# Antibody Fv variants against a PadR family transcriptional regulator

Target, a PadR family transcriptional regulator: MWERKFFLGFIRIHLLYHADKGEIYGVEMMEELRRHGYAISPGTLYPILHSLERDGYLVSNSKNVHGKVRRYYRITRRGEQILKEARKKIRELIDEVME

Starting Fv, numbered sequentially along each chain: VH: EVQLVESGGGLVQPGGSLRLSCAASGFTFEDFVMNWVRQAPGKGLEWVGEIATILELGTTHYAESVKGRFTISRDDSKNSLYLQMNSLKTEDTAVYYCARLVASKIEGESDDLNMDPWGQGTTVTVSS VL: DIVMTQTPLSLSVTPGQPASISCKSSQSLLFAYGRTFLNWVLQKPGQSPQRLIYEASKRDSGVPDRFSGSGSGTDFTLKISRVEAEDVGVYYCMQYDELITFGQGTKLEIK

Computed backbone of the complex, before any changes:
């Protein structure tokens, strides 16, 4: 139970991190997260993306790419701020635990 | 039914402390960023601060007017939001609301996820 | 900090007449994909605030179509085409681009 919440927290930070580097979309993020060992489904990922947009951390737009409509996401200034604070907390934890 | 109910307001002297609570029901509280907003008598709304979900490490942000004196916390197992107020000033006299402050609507999401609920408020009076 | 400036701060309107409220932000609220980080909120007498308009121009569920929002960048307007008695209250613009700040509020009264 707590392990799942830990993973979901890392997933949200991962999404913000990648959205900070450029546009992202759901299929791309599922592939990226699987490379890191996260078994994430569309039924888990898309509600996370929706909640991040609802709270003003992401914005999205639909684009037609090769006849398929995909929803792309970009990080907002609010999202950048949350990511910055999360990085500080992660760095503090690493400094304490990895010493 | 989505509800937010604030409590813990009262009369306190300058320099004192007070802890406000907000009980949430009718939605999955742990999935939402939560906010405190205040309104001094006869004045406008002033954002106090926010607390992100545990999945964003519970990150908090505060208005400059309260930074260092107020602390927002949450207990997701109790569906509760808290505001610890220390070093209170007469300027902190206000009605304090808890709110989700949902920034936008997402098409296809249920109405209760797109709502922007506010509580009824709890009154804090800081006076000698 | 983004400062939100509303004008007028008070407005007295005859029922059936239009009303217009201006909100200016100290920096642009326009972002990618044409998205704008501005909402309008109404606080009716004795009630908690409620969202009316999100993203500058989109009406929330159940908001009458006599309410319309417009603008982008730094200049925003909320219009009520025909004011009704139930529209009495204080109207706030709210930005959520960098933290959250409200305008001072505009009190709407019936003459």
């Amino acid at each position: 139970m707590w392990e799942r919440k830990f993973f979901l927290g890392f997933i949200r930070i991962h999404l913000l991190y990648h959205a900070d580097k450029g546009e992202i979309y759901g299929v791309e993020m599922m592939e990226e997260l699987r490379r890191h060992g996260y078994a994430i489904s569309p039924g888990t990922l898309y509600p996370i993306l929706h909640s991040l947009e609802r709270d003003g951390y992401l914005v999205s737009n639909s684009k037609n790419v090769h006849g398929k409509v995909r929803r792309y996401y970009r990080i907002t200034r609010r999202g950048e701020q949350i990511l910055k604070e999360a990085r500080k907390k992660i760095r503090e934890l690493i400094d304490e635990v990895m010493e | 039914e989505v509800q937010l109910v604030e409590s813990g307001g009262g009369l306190v002297q300058p320099g004192g402390s007070l802890r406000l609570s907000c009980a949430a029901s009718g939605f999955t509280f742990e999935d939402f960023v939560m906010n405190w907003v205040r309104q001094a008598p006869g004045k406008g709304l002033e954002w106090v601060g926010e607390i992100a979900t545990i999945l964003e490490l519970g990150t908090t942000h505060y208005a400059e007017s309260v930074k260092g004196r107020f602390t927002i916390s949450r207990d997701d197992s109790k569906n509760s939001l808290y505001l610890q107020m220390n070093s209170l000033k007469t300027e902190d006299t206000a009605v304090y609301y808890c709110a989700r402050l949902v920034a936008s609507k997402i098409e296809g999401e249920s109405d209760d996820l797109n709502m922007d609920p506010w509580g009824q408020g709890t009154t804090v009076t800081v006076s000698s | 900090d983004i400062v939100m400036t509303q004008t007028p701060l008070s407005l007295s309107v005859t029922p059936g007449q239009p009303a217009s409220i201006s909100c200016k932000s100290s920096q642009s609220l326009l972002f990618a994909y044409g998205r704008t980080f501005l909402n309008w909120v109404l606080q009716k007498p004795g009630q908690s605030p409620q969202r009316l308009i999100y993203e500058a121009s989109k009406r929330d569920s159940g908001v009458p179509d006599r309410f319309s929002g417009s603008g982008s960048g730094t200049d925003f307007t909320l219009k009520i085409s025909r004011v009704e008695a139930e529209d009495v209250g204080v109207y706030y613009c709210m930005q959520y681009d960098e933290l959250i700040t409200f305008g001072q509020g505009t009190k709407l009264e019936i003459k």

All structures and binding effects here are computed, not measured, and may be mistaken.

## CDR-L1 and CDR-H2

Step 1 makes VL Y33V in CDR-L1, where the tyrosine hydrogen-bonds to target E23 and lies against strand residues V59, S60, N61 and R74. The predicted effect is weaker binding, so the parent sequence stays. The variant cannot be placed reliably on the target. Valine may be too short to cover the strands, and it offers no polar group in exchange.

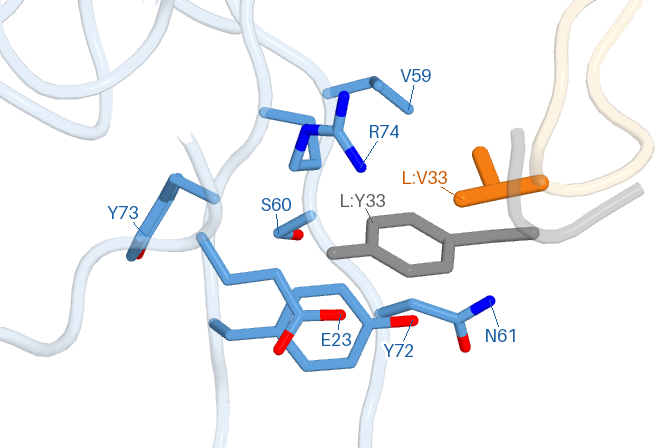
VL Y33V near target E23, V59, N61 and R74, with the old side chain gray, the new one orange and target residues blue. Each close-up shows one of several predicted models, with close polar atoms joined by dashes; only those that persist from model to model count as bonds in the text.

Step 2 makes VH T59P in CDR-H2, replacing a threonine that rests on target helix residues I82 and E85. With this mutation, the binder is expected to rank alongside the parent sequence, which is retained. Proline keeps only the E85 contact, and VL Y96 loses touch with target R78, suggesting some tolerance in this packing.

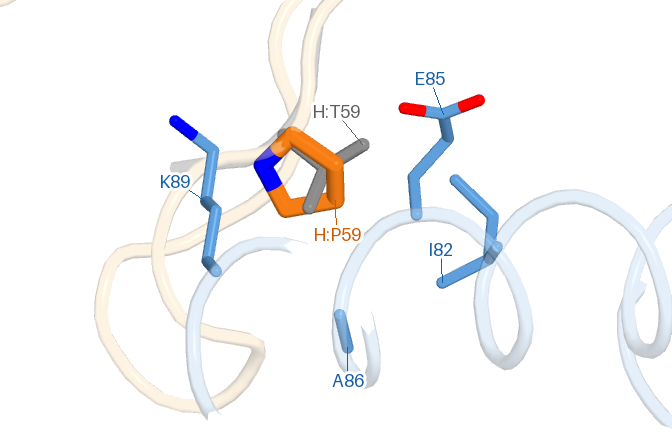
VH T59P beside target I82, E85, A86 and K89.

Step 3 makes VL Y33D, removing the ring that spans the target's strands and reaches E23. In predicted binding, the advantage goes to the parent sequence. No dependable bound structure emerges; aspartate may lack the reach to make useful replacement contacts.

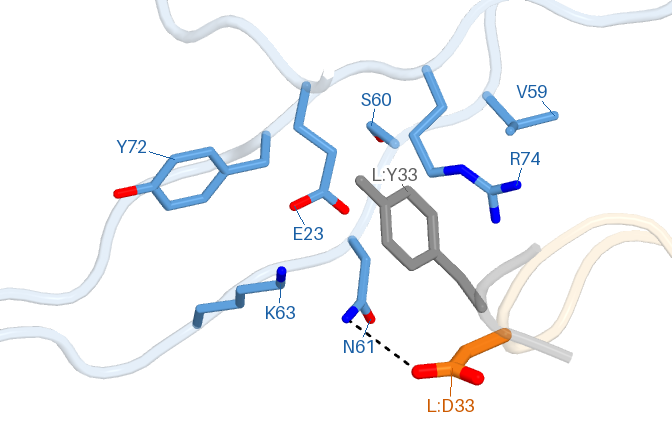
VL Y33D beside target E23, N61, K63 and R74.

## CDR-H3 and CDR-H1 near target R54 and D55

Step 4 makes VH E109N in CDR-H3, where glutamate forms a salt bridge with target R54. Afterward, the predicted affinity is about the same, and the parent sequence stands. Asparagine only grazes target H50, so the bridge probably adds little, as is common for charge pairs exposed to water.

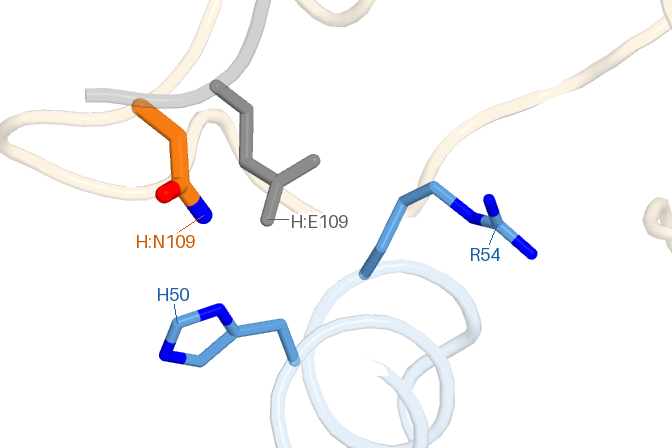
VH E109N with target H50 and R54.

Step 5 makes VH V33P in CDR-H1, at a valine that contacts target D55 and Y57. Binding is expected to get stronger, and the variant becomes the parent sequence. Proline touches only D55, so the contacts do not explain the gain. Its ring may hold the loop in a shape suited to binding.

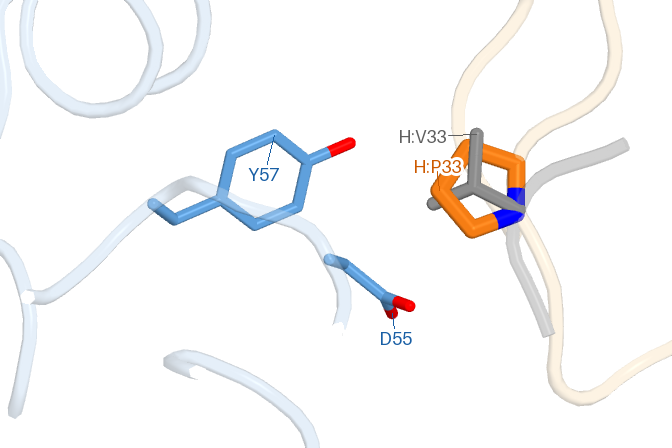
VH V33P with target D55 and Y57.

## The target's strands and the helix at R77 and R78

Step 6 makes VL Y33K, exchanging the tyrosine at target E23 and the strands for a flexible, positive side chain. The variant is predicted to rank below the parent sequence and is set aside. Lysine just brushes target N61 and forms no bridge to E23. VL A32 loses target R74 while VL F37 gains target G56, apparently too little compensation.

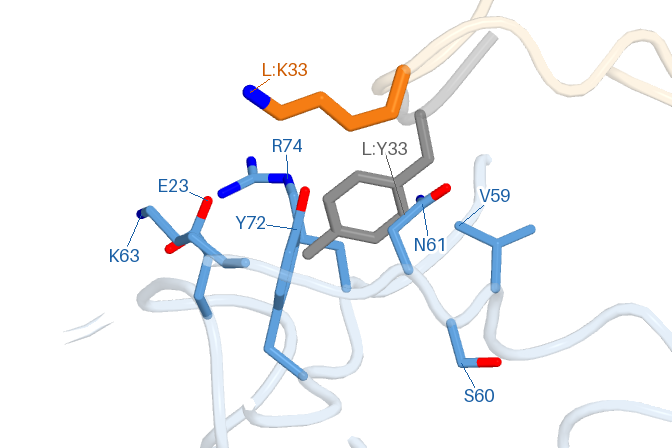
VL Y33K beside target E23, N61 and R74.

Step 7 makes VL Y33N, putting a small amide where the ring covers target V59 through N61. The predicted comparison favors the parent sequence by a wide margin. The variant's placement is uncertain, so short reach is only a tentative explanation.

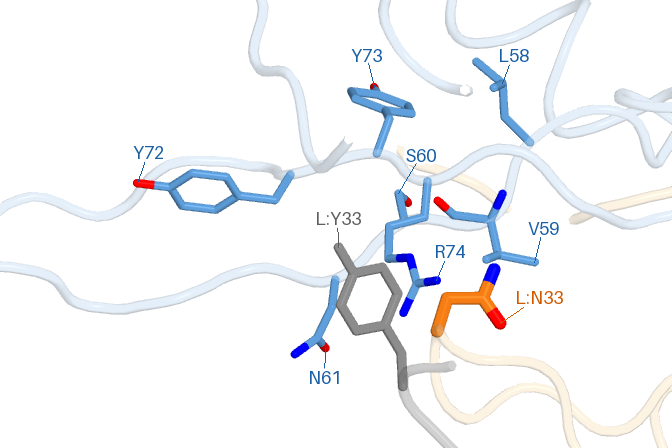
VL Y33N laid onto the earlier design's pose, near target V59, S60, N61 and R74.

Step 8 makes VH V102E in CDR-H3, where valine sits against target R78. The computed affinity is far lower, and valine stays. No convincing complex is obtained. A nearby arginine does not guarantee a salt bridge, and glutamate may pay heavily for shedding water at this site.

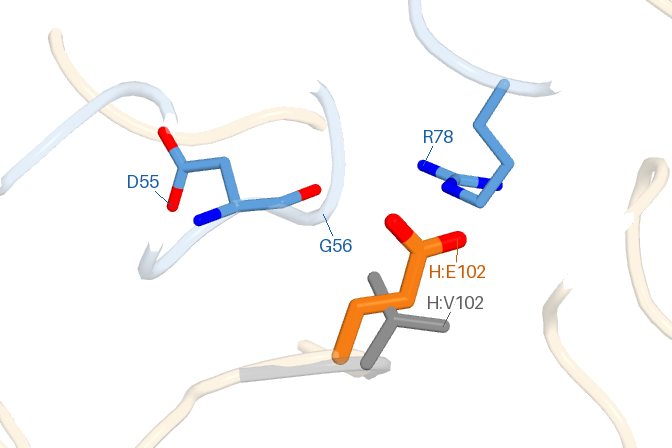
VH V102E laid onto the earlier design's pose, near target D55, G56 and R78.

Step 9 makes VL D97Q in CDR-L3, whose aspartate lies against target R77 and forms a salt bridge with it. Binding is predicted to get neither stronger nor weaker, leaving the parent sequence in place. Glutamine still contacts R77, and its backbone hydrogen-bonds to that of target R78, which may offset the lost bridge.

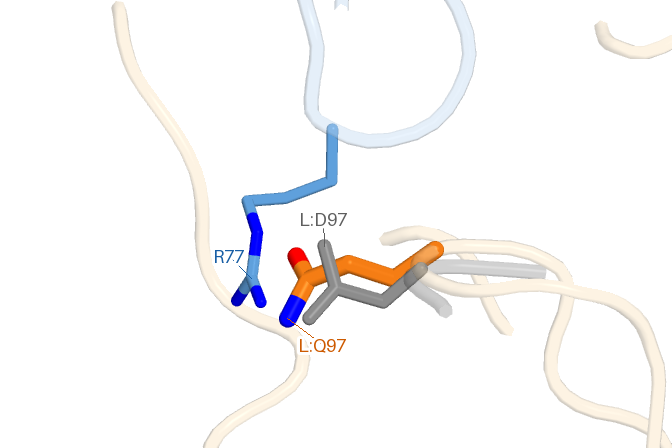
VL D97Q with target R77.

Step 10 makes VL Y33F, keeping the ring that covers the strands but deleting the hydroxyl that bonds to target E23. This binder is expected to rank far below the parent sequence and is dropped. Its bound arrangement is unresolved. The hydroxyl may be important for seating an aromatic ring on this largely polar surface.

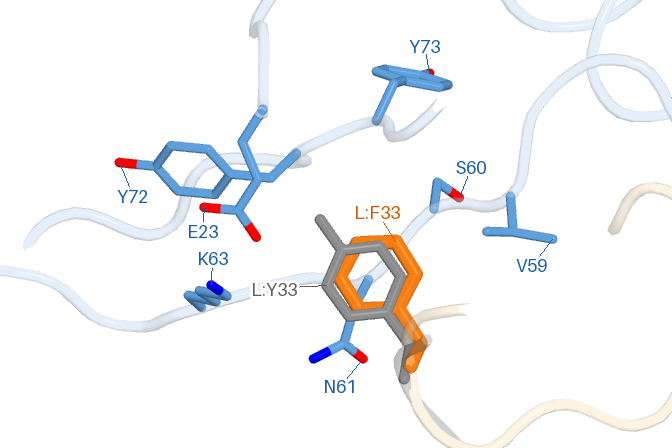
VL Y33F laid onto the earlier design's pose, near target E23, V59, S60 and N61.

Step 11 makes VL Y33E, placing an acid where tyrosine meets target E23, V59, S60, N61 and R74. Predicted binding is roughly a tie, and the parent sequence keeps tyrosine. The glutamate residue makes a backbone hydrogen bond with target N61. VL R35 trades its salt bridge with target E53 for hydrogen bonds to the backbone of target E53 and L58, and VL F37 gains target G56. Meanwhile, VL F31 loses target V59 and VL A32 loses target R74. This rearranged network may compensate for the missing tyrosine.

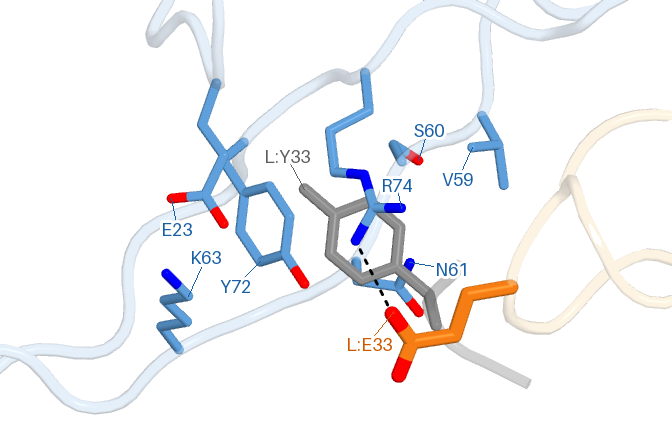
VL Y33E beside target E23, N61, K63 and R74.

Step 12 makes VL Y96Q in CDR-L3, where tyrosine currently has only marginal contact with target R78. The modelled affinity is essentially unchanged, and the mutation is not kept. Glutamine also skims R78, while VL E98 loses target R77. One light contact seems to substitute for another.

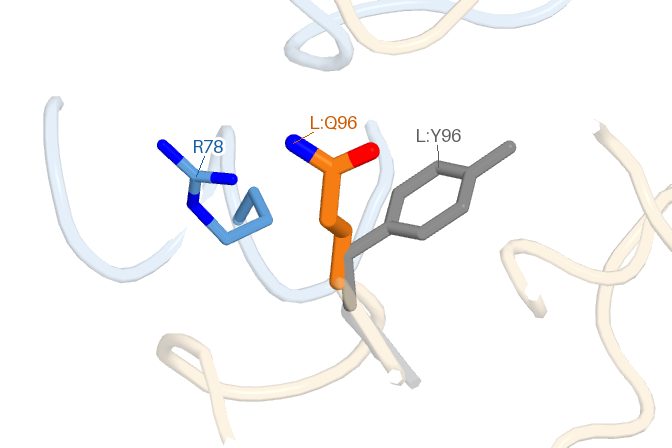
VL Y96Q with target R78.

Step 13 makes VL E98M, replacing the CDR-L3 glutamate that leans on target R77. The computed effect on binding is negligible, so the parent sequence continues. Methionine just reaches target Q81, and VL D97 gains a backbone hydrogen bond with target R78. Neither side chain appears to contribute much.

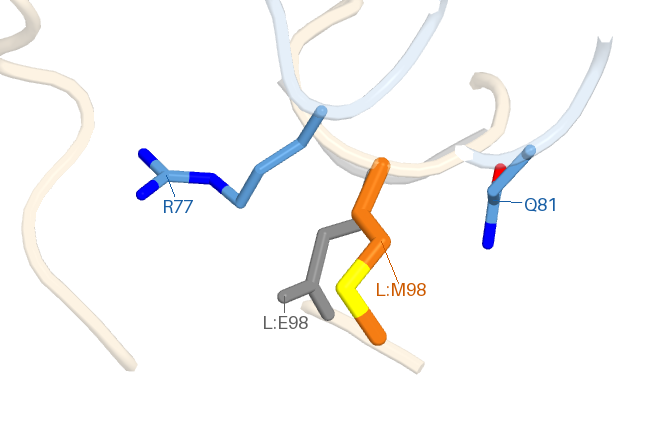
VL E98M with target R77 and Q81.

## The target's helices at R12 and R78

Step 14 makes VH E56L in CDR-H2, where glutamate forms a salt bridge with target R12 and touches target Y57 and I82. With leucine, the binder is predicted to rank above the parent sequence, and it takes over that role. Leucine nestles against the same residues, and neighboring VH L57 gains target I13. The largely nonpolar surroundings, including the arginine's carbon chain, probably suit leucine better than a partly buried charge.

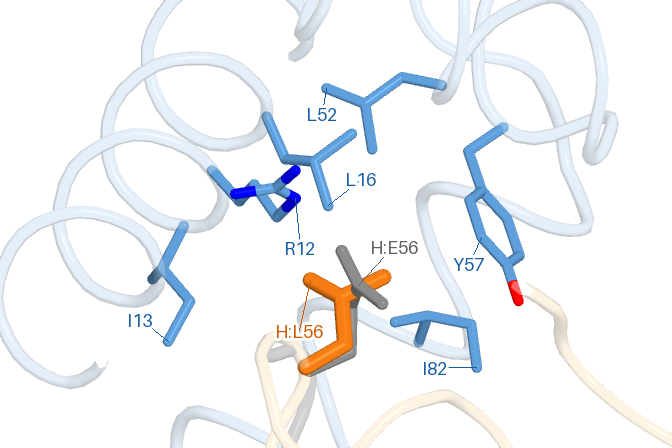
VH E56L among target R12, I13, Y57 and I82.

Step 15 makes VH L55F, at the adjacent leucine lying along target helix residues K5, G9 and R12. In predicted binding, the advantage goes to the variant, which becomes the parent sequence. Phenylalanine keeps K5 and R12 and contacts target L8 instead of G9. Its broad ring may cover the helix face more effectively.

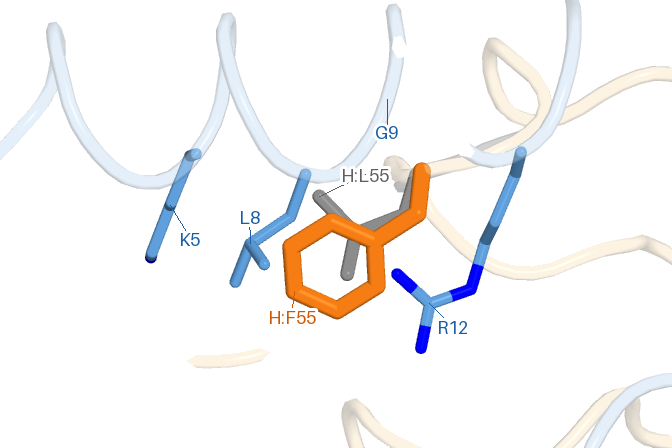
VH L55F with target K5, L8, G9 and R12.

Step 16 makes VL Y96L, replacing a tyrosine that now rests against target R78. The expected affinity is far lower, and the mutation is discarded. Leucine scarcely reaches R78, and contacts shift widely. VH L56 loses target R12, while VH S104 and VH I106 lose their hydrogen bond and packing, respectively, with target R54. New contacts join VH A103 to target R54, VH L113 to target G56 and VL L30 to target R77. Since glutamine is tolerated in an earlier parent sequence, leucine's branched, nonpolar shape may matter more than the loss of the ring.

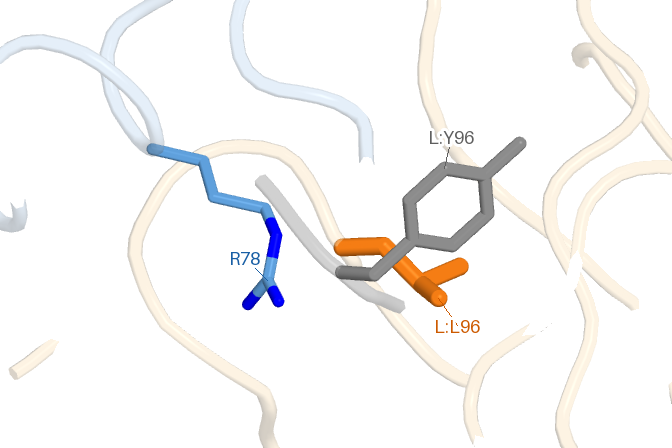
VL Y96L with target R78.

## The whole interface

The best design carries VH V33P, VH E56L and VH L55F. It is predicted to bind far better than the start, and its interface is modelled with confidence.

Final Fv: VH: EVQLVESGGGLVQPGGSLRLSCAASGFTFEDFPMNWVRQAPGKGLEWVGEIATIFLLGTTHYAESVKGRFTISRDDSKNSLYLQMNSLKTEDTAVYYCARLVASKIEGESDDLNMDPWGQGTTVTVSS VL: DIVMTQTPLSLSVTPGQPASISCKSSQSLLFAYGRTFLNWVLQKPGQSPQRLIYEASKRDSGVPDRFSGSGSGTDFTLKISRVEAEDVGVYYCMQYDELITFGQGTKLEIK

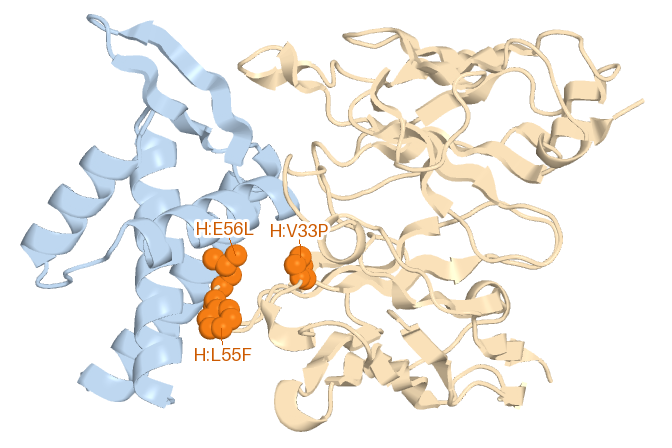
The final complex, with the target pale blue, the binder pale orange and the side chains changed from the start as orange spheres.

The predictions favor a hydrophobic CDR-H2 against the target's helices: an aromatic ring at VH 55 over target K5, L8 and R12, and leucine rather than glutamate at VH 56. They also favor proline at VH 33, beside target D55. VH L57 packs among target I13, A86, K89 and I90, while VH E30 and VH E50 form salt bridges with target K5 and R78, respectively, though no step tests these positions.

On the target's strands, the predictions favor tyrosine at VL 33, with its hydroxyl reaching target E23. Of the replacements tried, only glutamate matches it. VH 59, VH 109, VL 97 and VL 98 each tolerate the one mutation tested, and VL 96 accepts tyrosine or glutamine. The changes to avoid, on predicted binding, are glutamate at VH 102, leucine at VL 96, and valine, aspartate, lysine or especially asparagine or phenylalanine at VL 33.